# Side-chain swaps in a minibinder against a DUF4158 domain protein

Our target is a DUF4158 domain-containing protein from Bacillales.

Target sequence: MEQQWTKEELIEYFSLLQPERQLIEAKNFETRLGFAVLFKYFQHEARFPDRAEDVPLPVIEFLAKHLRVSTDHFNSPSFLYKHKMT

Starting binder sequence: SKEEEEREEAVDAFVQMLIMASPAIKKNKKLIRALKRFARADAAPEFDEKAFKREKDRANKELEKQ

Computed backbone of the complex, before any changes:
């Protein structure tokens, strides 16, 4: 997936439609961001990311802002893998 | 139980969202099973990281065949 996105591109490609938002917001607070990221990545790439690093930070931040959650949830145990801080 | 039913409804809803994004996957039974297992691994009361990664990798393999 491309690592750089304009604000206009984020809005066009990564906005949650109302039915999508409803399903994602029904998820536990801790898992919402993770599912939103996986879903939007899949919409764009037709596959899931292998690692958290495959998902550009701007995309994660955009979705977190729209879901009103901290981006720390993307690194939580309820997402793809445990992120190792170095 | 009621909680198990709610979790399964959430799993099914997530898979339907993926089908909306890529309708061709609906015909791939192996892929749909892997996607359901992947979503269940995250929905469980205790996160099953092994199952999550295994079923994600399986789903990606099936997607590569398409």

Every structure here, and every gain, loss or tie, is a computational estimate rather than a measurement.

Round 1. We begin with p.Phe14Tyr, p.Phe38Met and p.Leu63Asp in the binder. Phe14 rests against target Phe35, Phe38 against target Leu38 and Phe48, and Leu63 against target Phe42 and Arg47. Predicted association is strongly disfavored relative to the parent sequence, our best design so far, which here is the starting binder. The model cannot place the variant reliably. Adding a hydroxyl and a charge to oily contacts while removing a ring may all contribute.

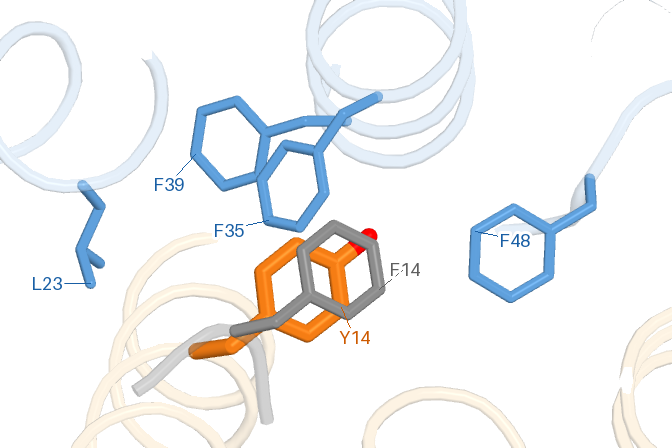
Here is p.Phe14Tyr with target Leu23, Phe35, Phe39 and Phe48, with the old side chain gray, the new one orange and the target's residues blue. Dashes in these pictures mark polar contacts in a single prediction; some don't hold up in repeat predictions, and the text doesn't count them.

Round 2. Next come p.Phe47Leu and p.Asn60Tyr. The binder's Phe47, in a loop, touches target Ser78. Its Asn60, on helix 4, lies against target Arg47 and Phe48 and hydrogen-bonds to the latter's backbone. Predicted binding is far down on the parent sequence, and no trustworthy complex emerges. Tyrosine may be too bulky to reproduce that backbone bond, though the loop swap could also matter.

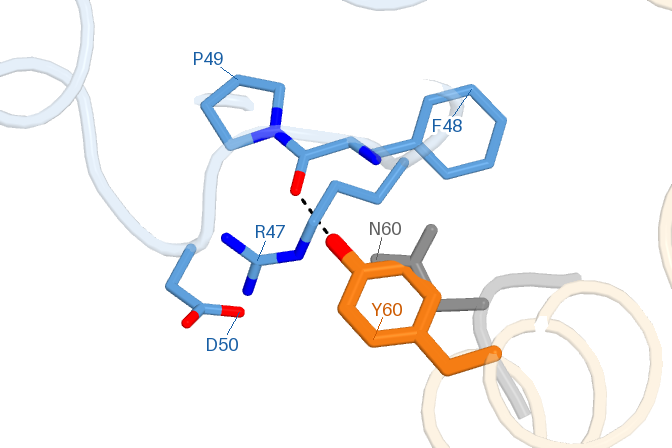
We see p.Asn60Tyr with target Arg47, Phe48, Pro49 and Asp50.

Round 3. Now take p.Ala43Lys and p.Asn60Gln. Ala43 only grazes target Lys27, while Asn60 holds the target's Phe48 backbone. This is probably a much worse binder than the parent sequence, and its placement is uncertain. Glutamine keeps the amide but adds a carbon, possibly spoiling the fit, and the new lysine may repel target Lys27.

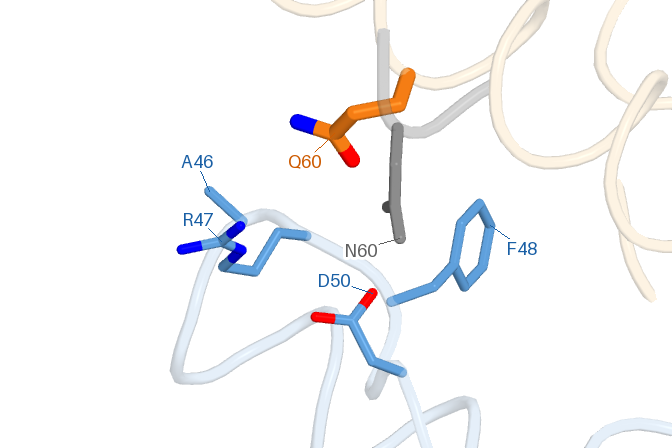
This is p.Asn60Gln beside target Ala46, Arg47, Phe48 and Asp50.

Round 4. We combine p.Phe38Ser, p.Phe52Val and p.Asn60Leu. The old residues meet the target at Leu38 and Phe48, at Leu80, and at Arg47 and Phe48, respectively. The set is predicted to underperform the parent sequence badly. With no dependable structure, we can only infer that losing two rings and a hydrogen-bonding amide removes too much.

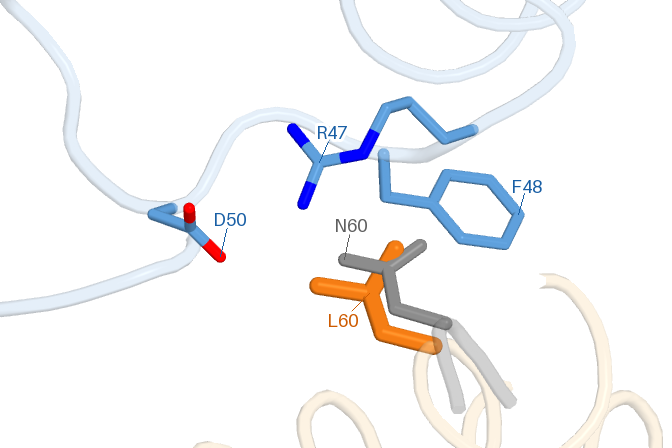
With the variant laid onto the earlier design's pose, p.Asn60Leu appears near target Arg47, Phe48 and Asp50.

Round 5. Here we have p.Phe38Val, p.Phe47Leu and p.Asn60Asp. Binder residues 38 and 60 both contact target Phe48, and residue 47 contacts target Ser78. Modelled association is heavily disfavored against the parent sequence, again without a settled binding mode. Aspartate has asparagine's shape but lacks its hydrogen-bond donor, and valine covers less than a ring does. Either could be responsible, as could the loop swap.

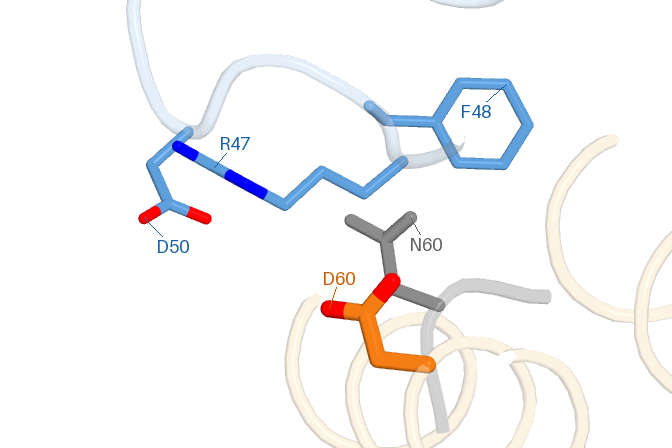
The view shows p.Asn60Asp with target Arg47, Phe48 and Asp50.

Round 6. Consider p.Ala13Ser and p.Phe52Tyr, each adding a hydroxyl. Ala13, on helix 1, touches target Leu23, and Phe52, on helix 4, touches target Leu80. Predicted binding goes up, and this becomes the parent sequence. Ser13 hydrogen-bonds to target Lys27, while Tyr52 only brushes target Pro77 and Phe79. The binder's Phe14, Met17 and Ile25 gain contacts with target Leu38, Phe35 and Phe42, respectively. That suggests snugger seating, but we cannot credit either swap alone.

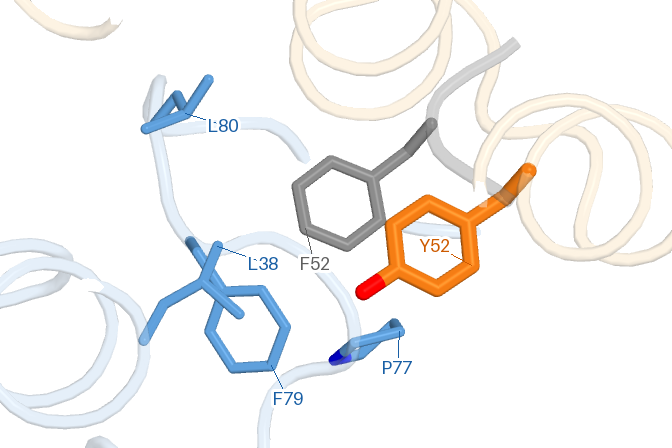
Here p.Phe52Tyr is drawn with target Leu38, Pro77, Phe79 and Leu80.

Round 7. The swaps are p.Phe38Ile and p.Ala44Gly. Phe38 sits on target Leu38 and Phe48, whereas Ala44, in a loop, has no lasting partner. The prediction is a much poorer binder than the parent sequence. Ile38 hardly reaches target Phe48, Gly44 stays unengaged, and binder Met17 loses target Phe35. A branched side chain seems unable to stand in for the ring, although glycine may also loosen the loop.

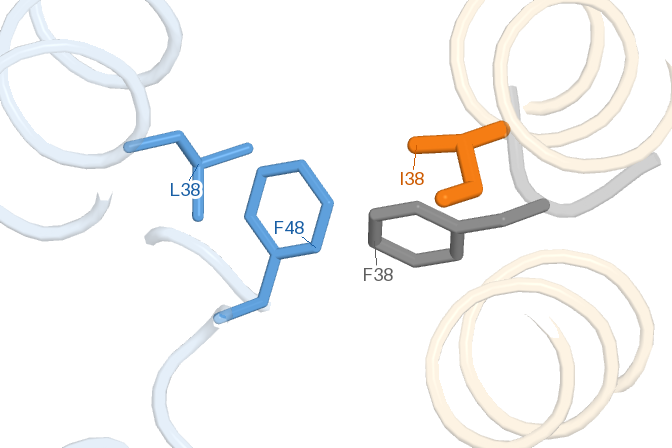
We look at p.Phe38Ile beside target Leu38 and Phe48.

Round 8. Next are p.Glu6Leu, p.Ala59Met and p.Asn60Gln. Glu6 has no regular contact, Ala59 skims target Phe48, and Asn60 meets target Arg47 and Phe48. In the model, this set falls far short of the parent sequence. Leu6 grazes target Tyr81, Met59 leans on target Phe48, and Gln60 keeps the backbone bond but loses the close packing. Binder Met17, Ser22 and Phe38 each shed a contact, despite gains at Phe47 and Tyr52. Longer side chains here may wedge the interface apart.

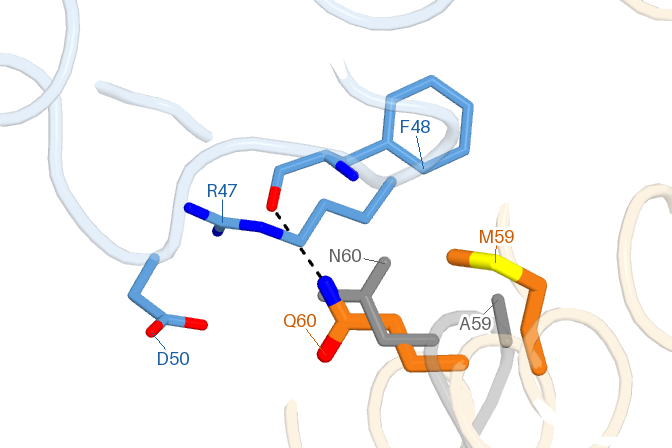
Both p.Asn60Gln and p.Ala59Met appear with target Arg47, Phe48 and Asp50.

Round 9. We turn to p.Glu3Lys and p.Asp57Glu. Glu3 has no stable partner, and Asp57 lies near the like-charged target Asp50. Predicted association is on par with the parent sequence, which we keep. Lys3 brushes target Tyr81, Glu57 is clear of the target, and binder Phe38 loses target Leu38. Any relief of repulsion seems small or offset.

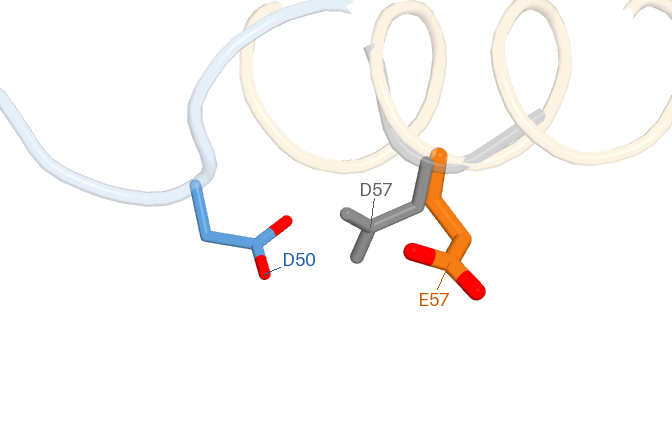
This is p.Asp57Glu with target Asp50.

Round 10. Now come p.Met17Ala, p.Ser22Gly and p.Asn60Ile. Met17 nestles among target Glu20, Leu23, Ile24, Phe35 and Phe39. Ser22 touches target Phe42, and Asn60 bonds to the target's Phe48 backbone. Computed binding drops sharply from the parent sequence, leaving no credible arrangement to inspect. Alanine probably leaves methionine's pocket empty, and isoleucine's side chain cannot hydrogen-bond.

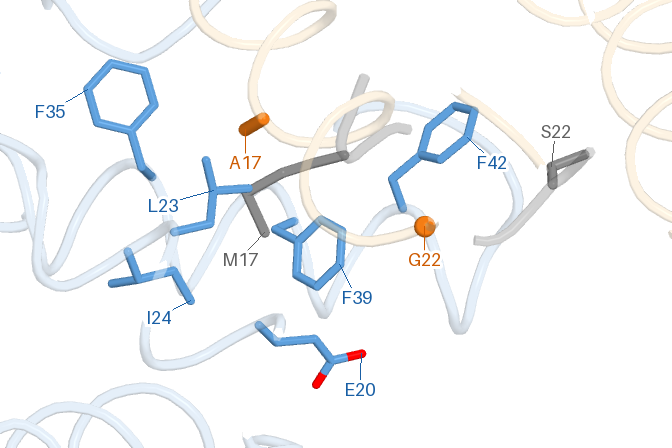
We see p.Met17Ala and p.Ser22Gly with target Glu20, Leu23, Ile24, Phe35, Phe39 and Phe42.

Round 11. Take p.Leu18Met, p.Phe47Leu and p.Leu63Phe. Both leucines now lie against target Phe42 and Phe48, and Phe47 against target Pro77. This is probably a worse binder than the parent sequence. Met18 and Phe63 keep the same partners, and Leu47 touches target Pro77 and Ser78. Binder Met20 gains target Glu20, while Ser22 loses target Phe42. These contacts offer no clear explanation.

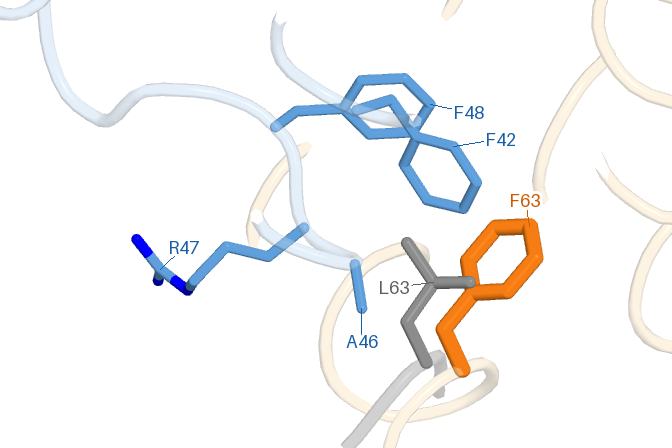
Here is p.Leu63Phe among target Phe42, Ala46, Arg47 and Phe48.

Round 12. We try p.Asp42Tyr, p.Tyr52His and p.Lys56Arg. Asp42, on helix 3, hydrogen-bonds to target Ser78 and the backbone of target Phe79 and Leu80. Tyr52 grazes target Pro77 and Phe79, and Lys56 lies along target Phe48, Pro49 and Asp50. The set is predicted to outperform the parent sequence and replaces it. The binder shifts, setting Tyr42 against target Thr31, Gly34, Phe35, Leu38 and Leu80. His52 meets target Leu80, Arg56 forms a salt bridge with target Asp50, and Ser13 trades its bond to target Lys27 for contact with target Leu23. Burying a ring in that largely nonpolar pocket plausibly helps, though three swaps arrive together.

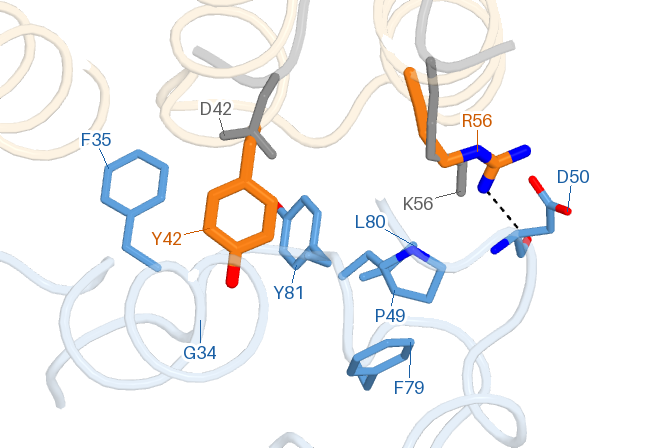
The view shows p.Asp42Tyr and p.Lys56Arg with target Gly34, Phe35, Pro49, Asp50, Phe79, Leu80 and Tyr81.

Round 13. Consider p.Ala10Leu, p.Met20Ala and p.Arg56Leu. Ala10 touches target Phe35, Met20 skims target Pro19, Glu20 and Leu23, and Arg56 pairs with target Asp50. Association is predicted to be less favorable than for the parent sequence. Leu10 adds target Lys27, Ala20 loses touch, and Leu56 rests on target Phe48 and Asp50. Leaving that aspartate without its salt bridge is a likely cost.

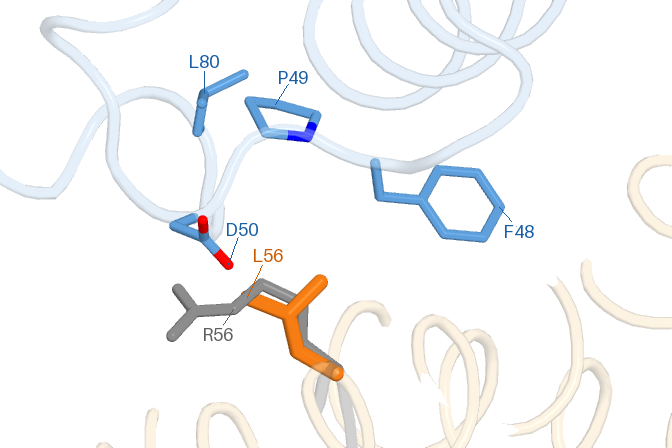
This is p.Arg56Leu near target Phe48, Pro49, Asp50 and Leu80.

Round 14. Next come p.Glu9Asp, p.Pro45Asp and p.Phe47Trp. Glu9 forms a salt bridge with target Lys27, Pro45 brushes target Lys82 and Lys84, and Phe47 now rests on target Tyr81. Predicted binding is flat, so the parent sequence stays. Asp9 keeps contact but loses the bridge, Asp45 bonds through its backbone to target Lys84, and Trp47 moves to target Ser78. Gains and losses at these edges may cancel.

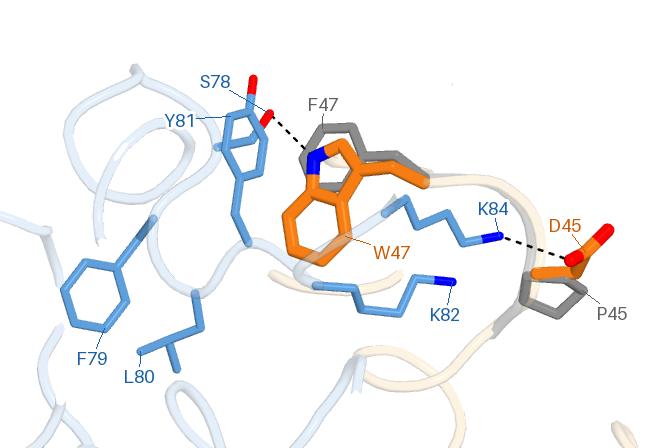
We see p.Phe47Trp and p.Pro45Asp along target residues Ser78 to Lys82 and Lys84.

Round 15. Now we have p.Tyr42Phe and p.His52Tyr. Tyr42 occupies the pocket around target Phe35 and Leu38, and His52 touches target Leu80. The change is probably neutral, and we keep the parent sequence. Both new rings retain the old partners, which suggests that position 42 depends on its ring and can spare the hydroxyl.

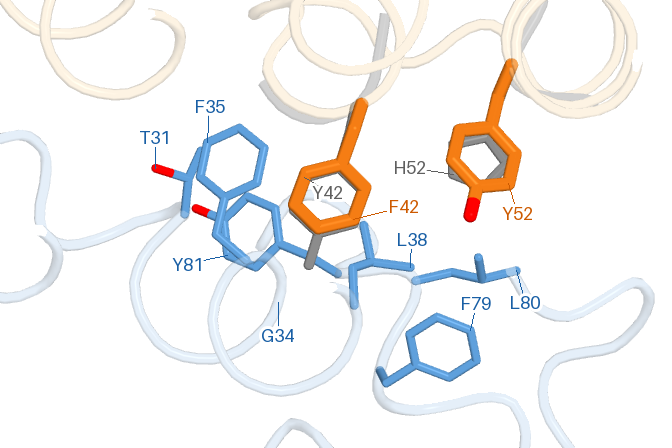
Here p.Tyr42Phe and p.His52Tyr appear with target Thr31, Gly34, Phe35, Leu38, Phe79, Leu80 and Tyr81.

Round 16. We pair p.His52Tyr with p.Arg56Lys, whose old residues contact target Leu80 and Asp50, respectively. In the prediction, this matches the parent sequence, which stays. Tyr52 keeps target Leu80 and bonds to the target's Pro49 backbone, and Lys56 preserves the salt bridge. Notice that this variant is the round 6 design plus p.Asp42Tyr alone, so that swap appears sufficient for the gain in round 12.

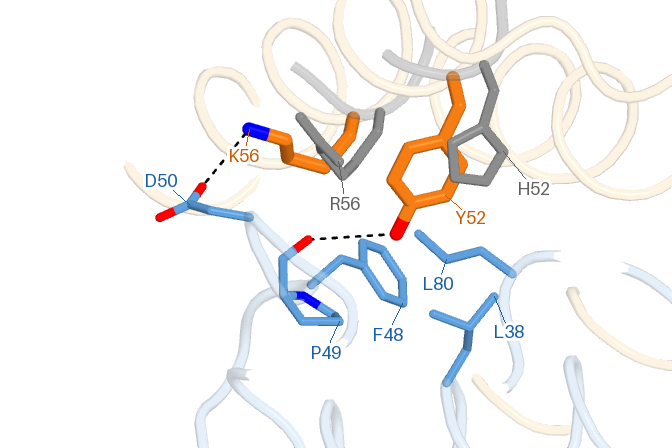
This shows p.Arg56Lys and p.His52Tyr with target Leu38, Phe48, Pro49, Asp50 and Leu80.

Round 17. Take p.Ser13Leu and p.Phe47Tyr. Ser13 touches target Leu23, and Phe47 touches target Tyr81. Modelled association is disfavored relative to the parent sequence. Leu13 reaches target Leu23 and Lys27, and Tyr47 moves to target Lys82. Leucine may crowd a spot suited to small residues, but the contacts do not settle the cause.

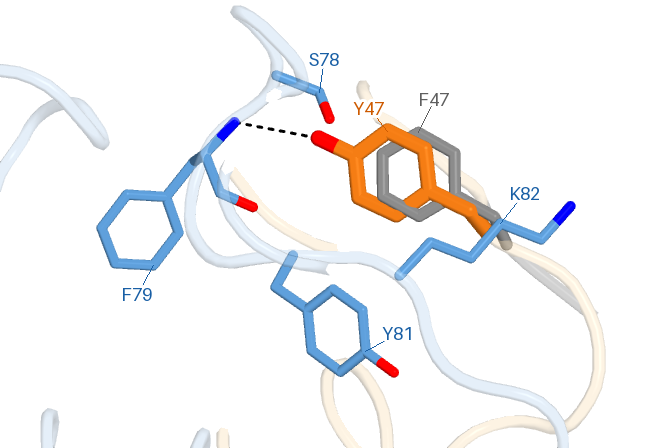
We look at p.Phe47Tyr beside target Ser78, Phe79, Tyr81 and Lys82.

Round 18. Here are p.Arg7Glu, p.Tyr42Leu and p.Arg56Leu. Arg7 has no persistent partner, Tyr42 fills its pocket, and Arg56 bridges to target Asp50. Predicted binding is down on the parent sequence. Glu7 stays unengaged, Leu42 retains only target Leu38 and Leu80, and Leu56 again lacks the salt bridge. An underfilled pocket and an unpaired charge may both contribute.

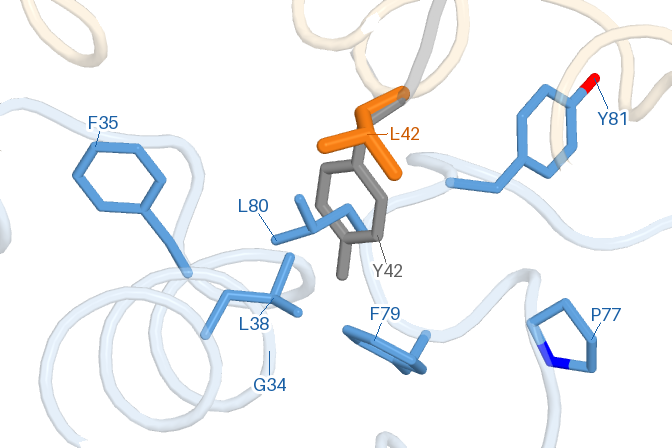
This is p.Tyr42Leu with target Gly34, Phe35, Leu38, Pro77, Phe79, Leu80 and Tyr81.

The best design overall comes from round 12. It differs from the start by p.Ala13Ser, p.Asp42Tyr, p.Phe52His and p.Lys56Arg, and is predicted to bind far better, with a confidently modelled interface.

Final binder sequence: SKEEEEREEAVDSFVQMLIMASPAIKKNKKLIRALKRFARAYAAPEFDEKAHKRERDRANKELEKQ

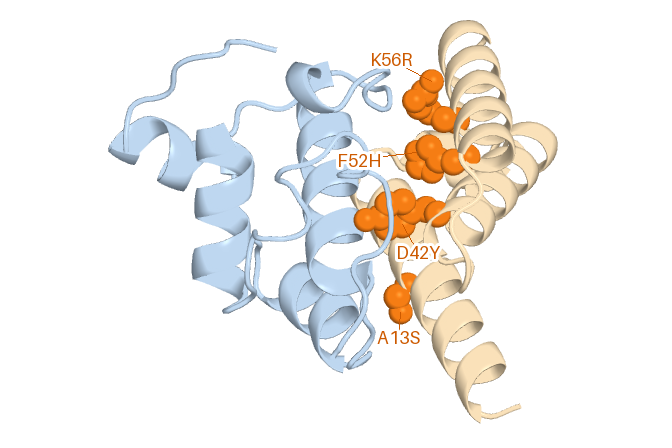
The whole final complex shows the target in pale blue, the binder in pale orange and the side chains that differ from the start as orange spheres.

So what does this target want? The predictions favor a hydrophobic core, with binder Phe14, Met17, Leu18, Leu35, Phe38 and Leu63 covering the surface around target Phe35, Leu38, Phe39, Phe42 and Phe48. They favor an aromatic ring at binder position 42, either tyrosine or phenylalanine, reaching from target Thr31 and Phe35 to Leu80. At position 56 they favor arginine or lysine, paired with target Asp50, and at position 60 asparagine, bonded to the target's Phe48 backbone. Position 52 accepts histidine or tyrosine, and position 13 is best left small.

The predictions argue against replacing binder Phe38 or Asn60, since every variant that does so fares far worse, although always alongside other swaps. With the same caveat, avoid shrinking Met17, adding charge to the oily core, or putting leucine at position 42, 47 or 56.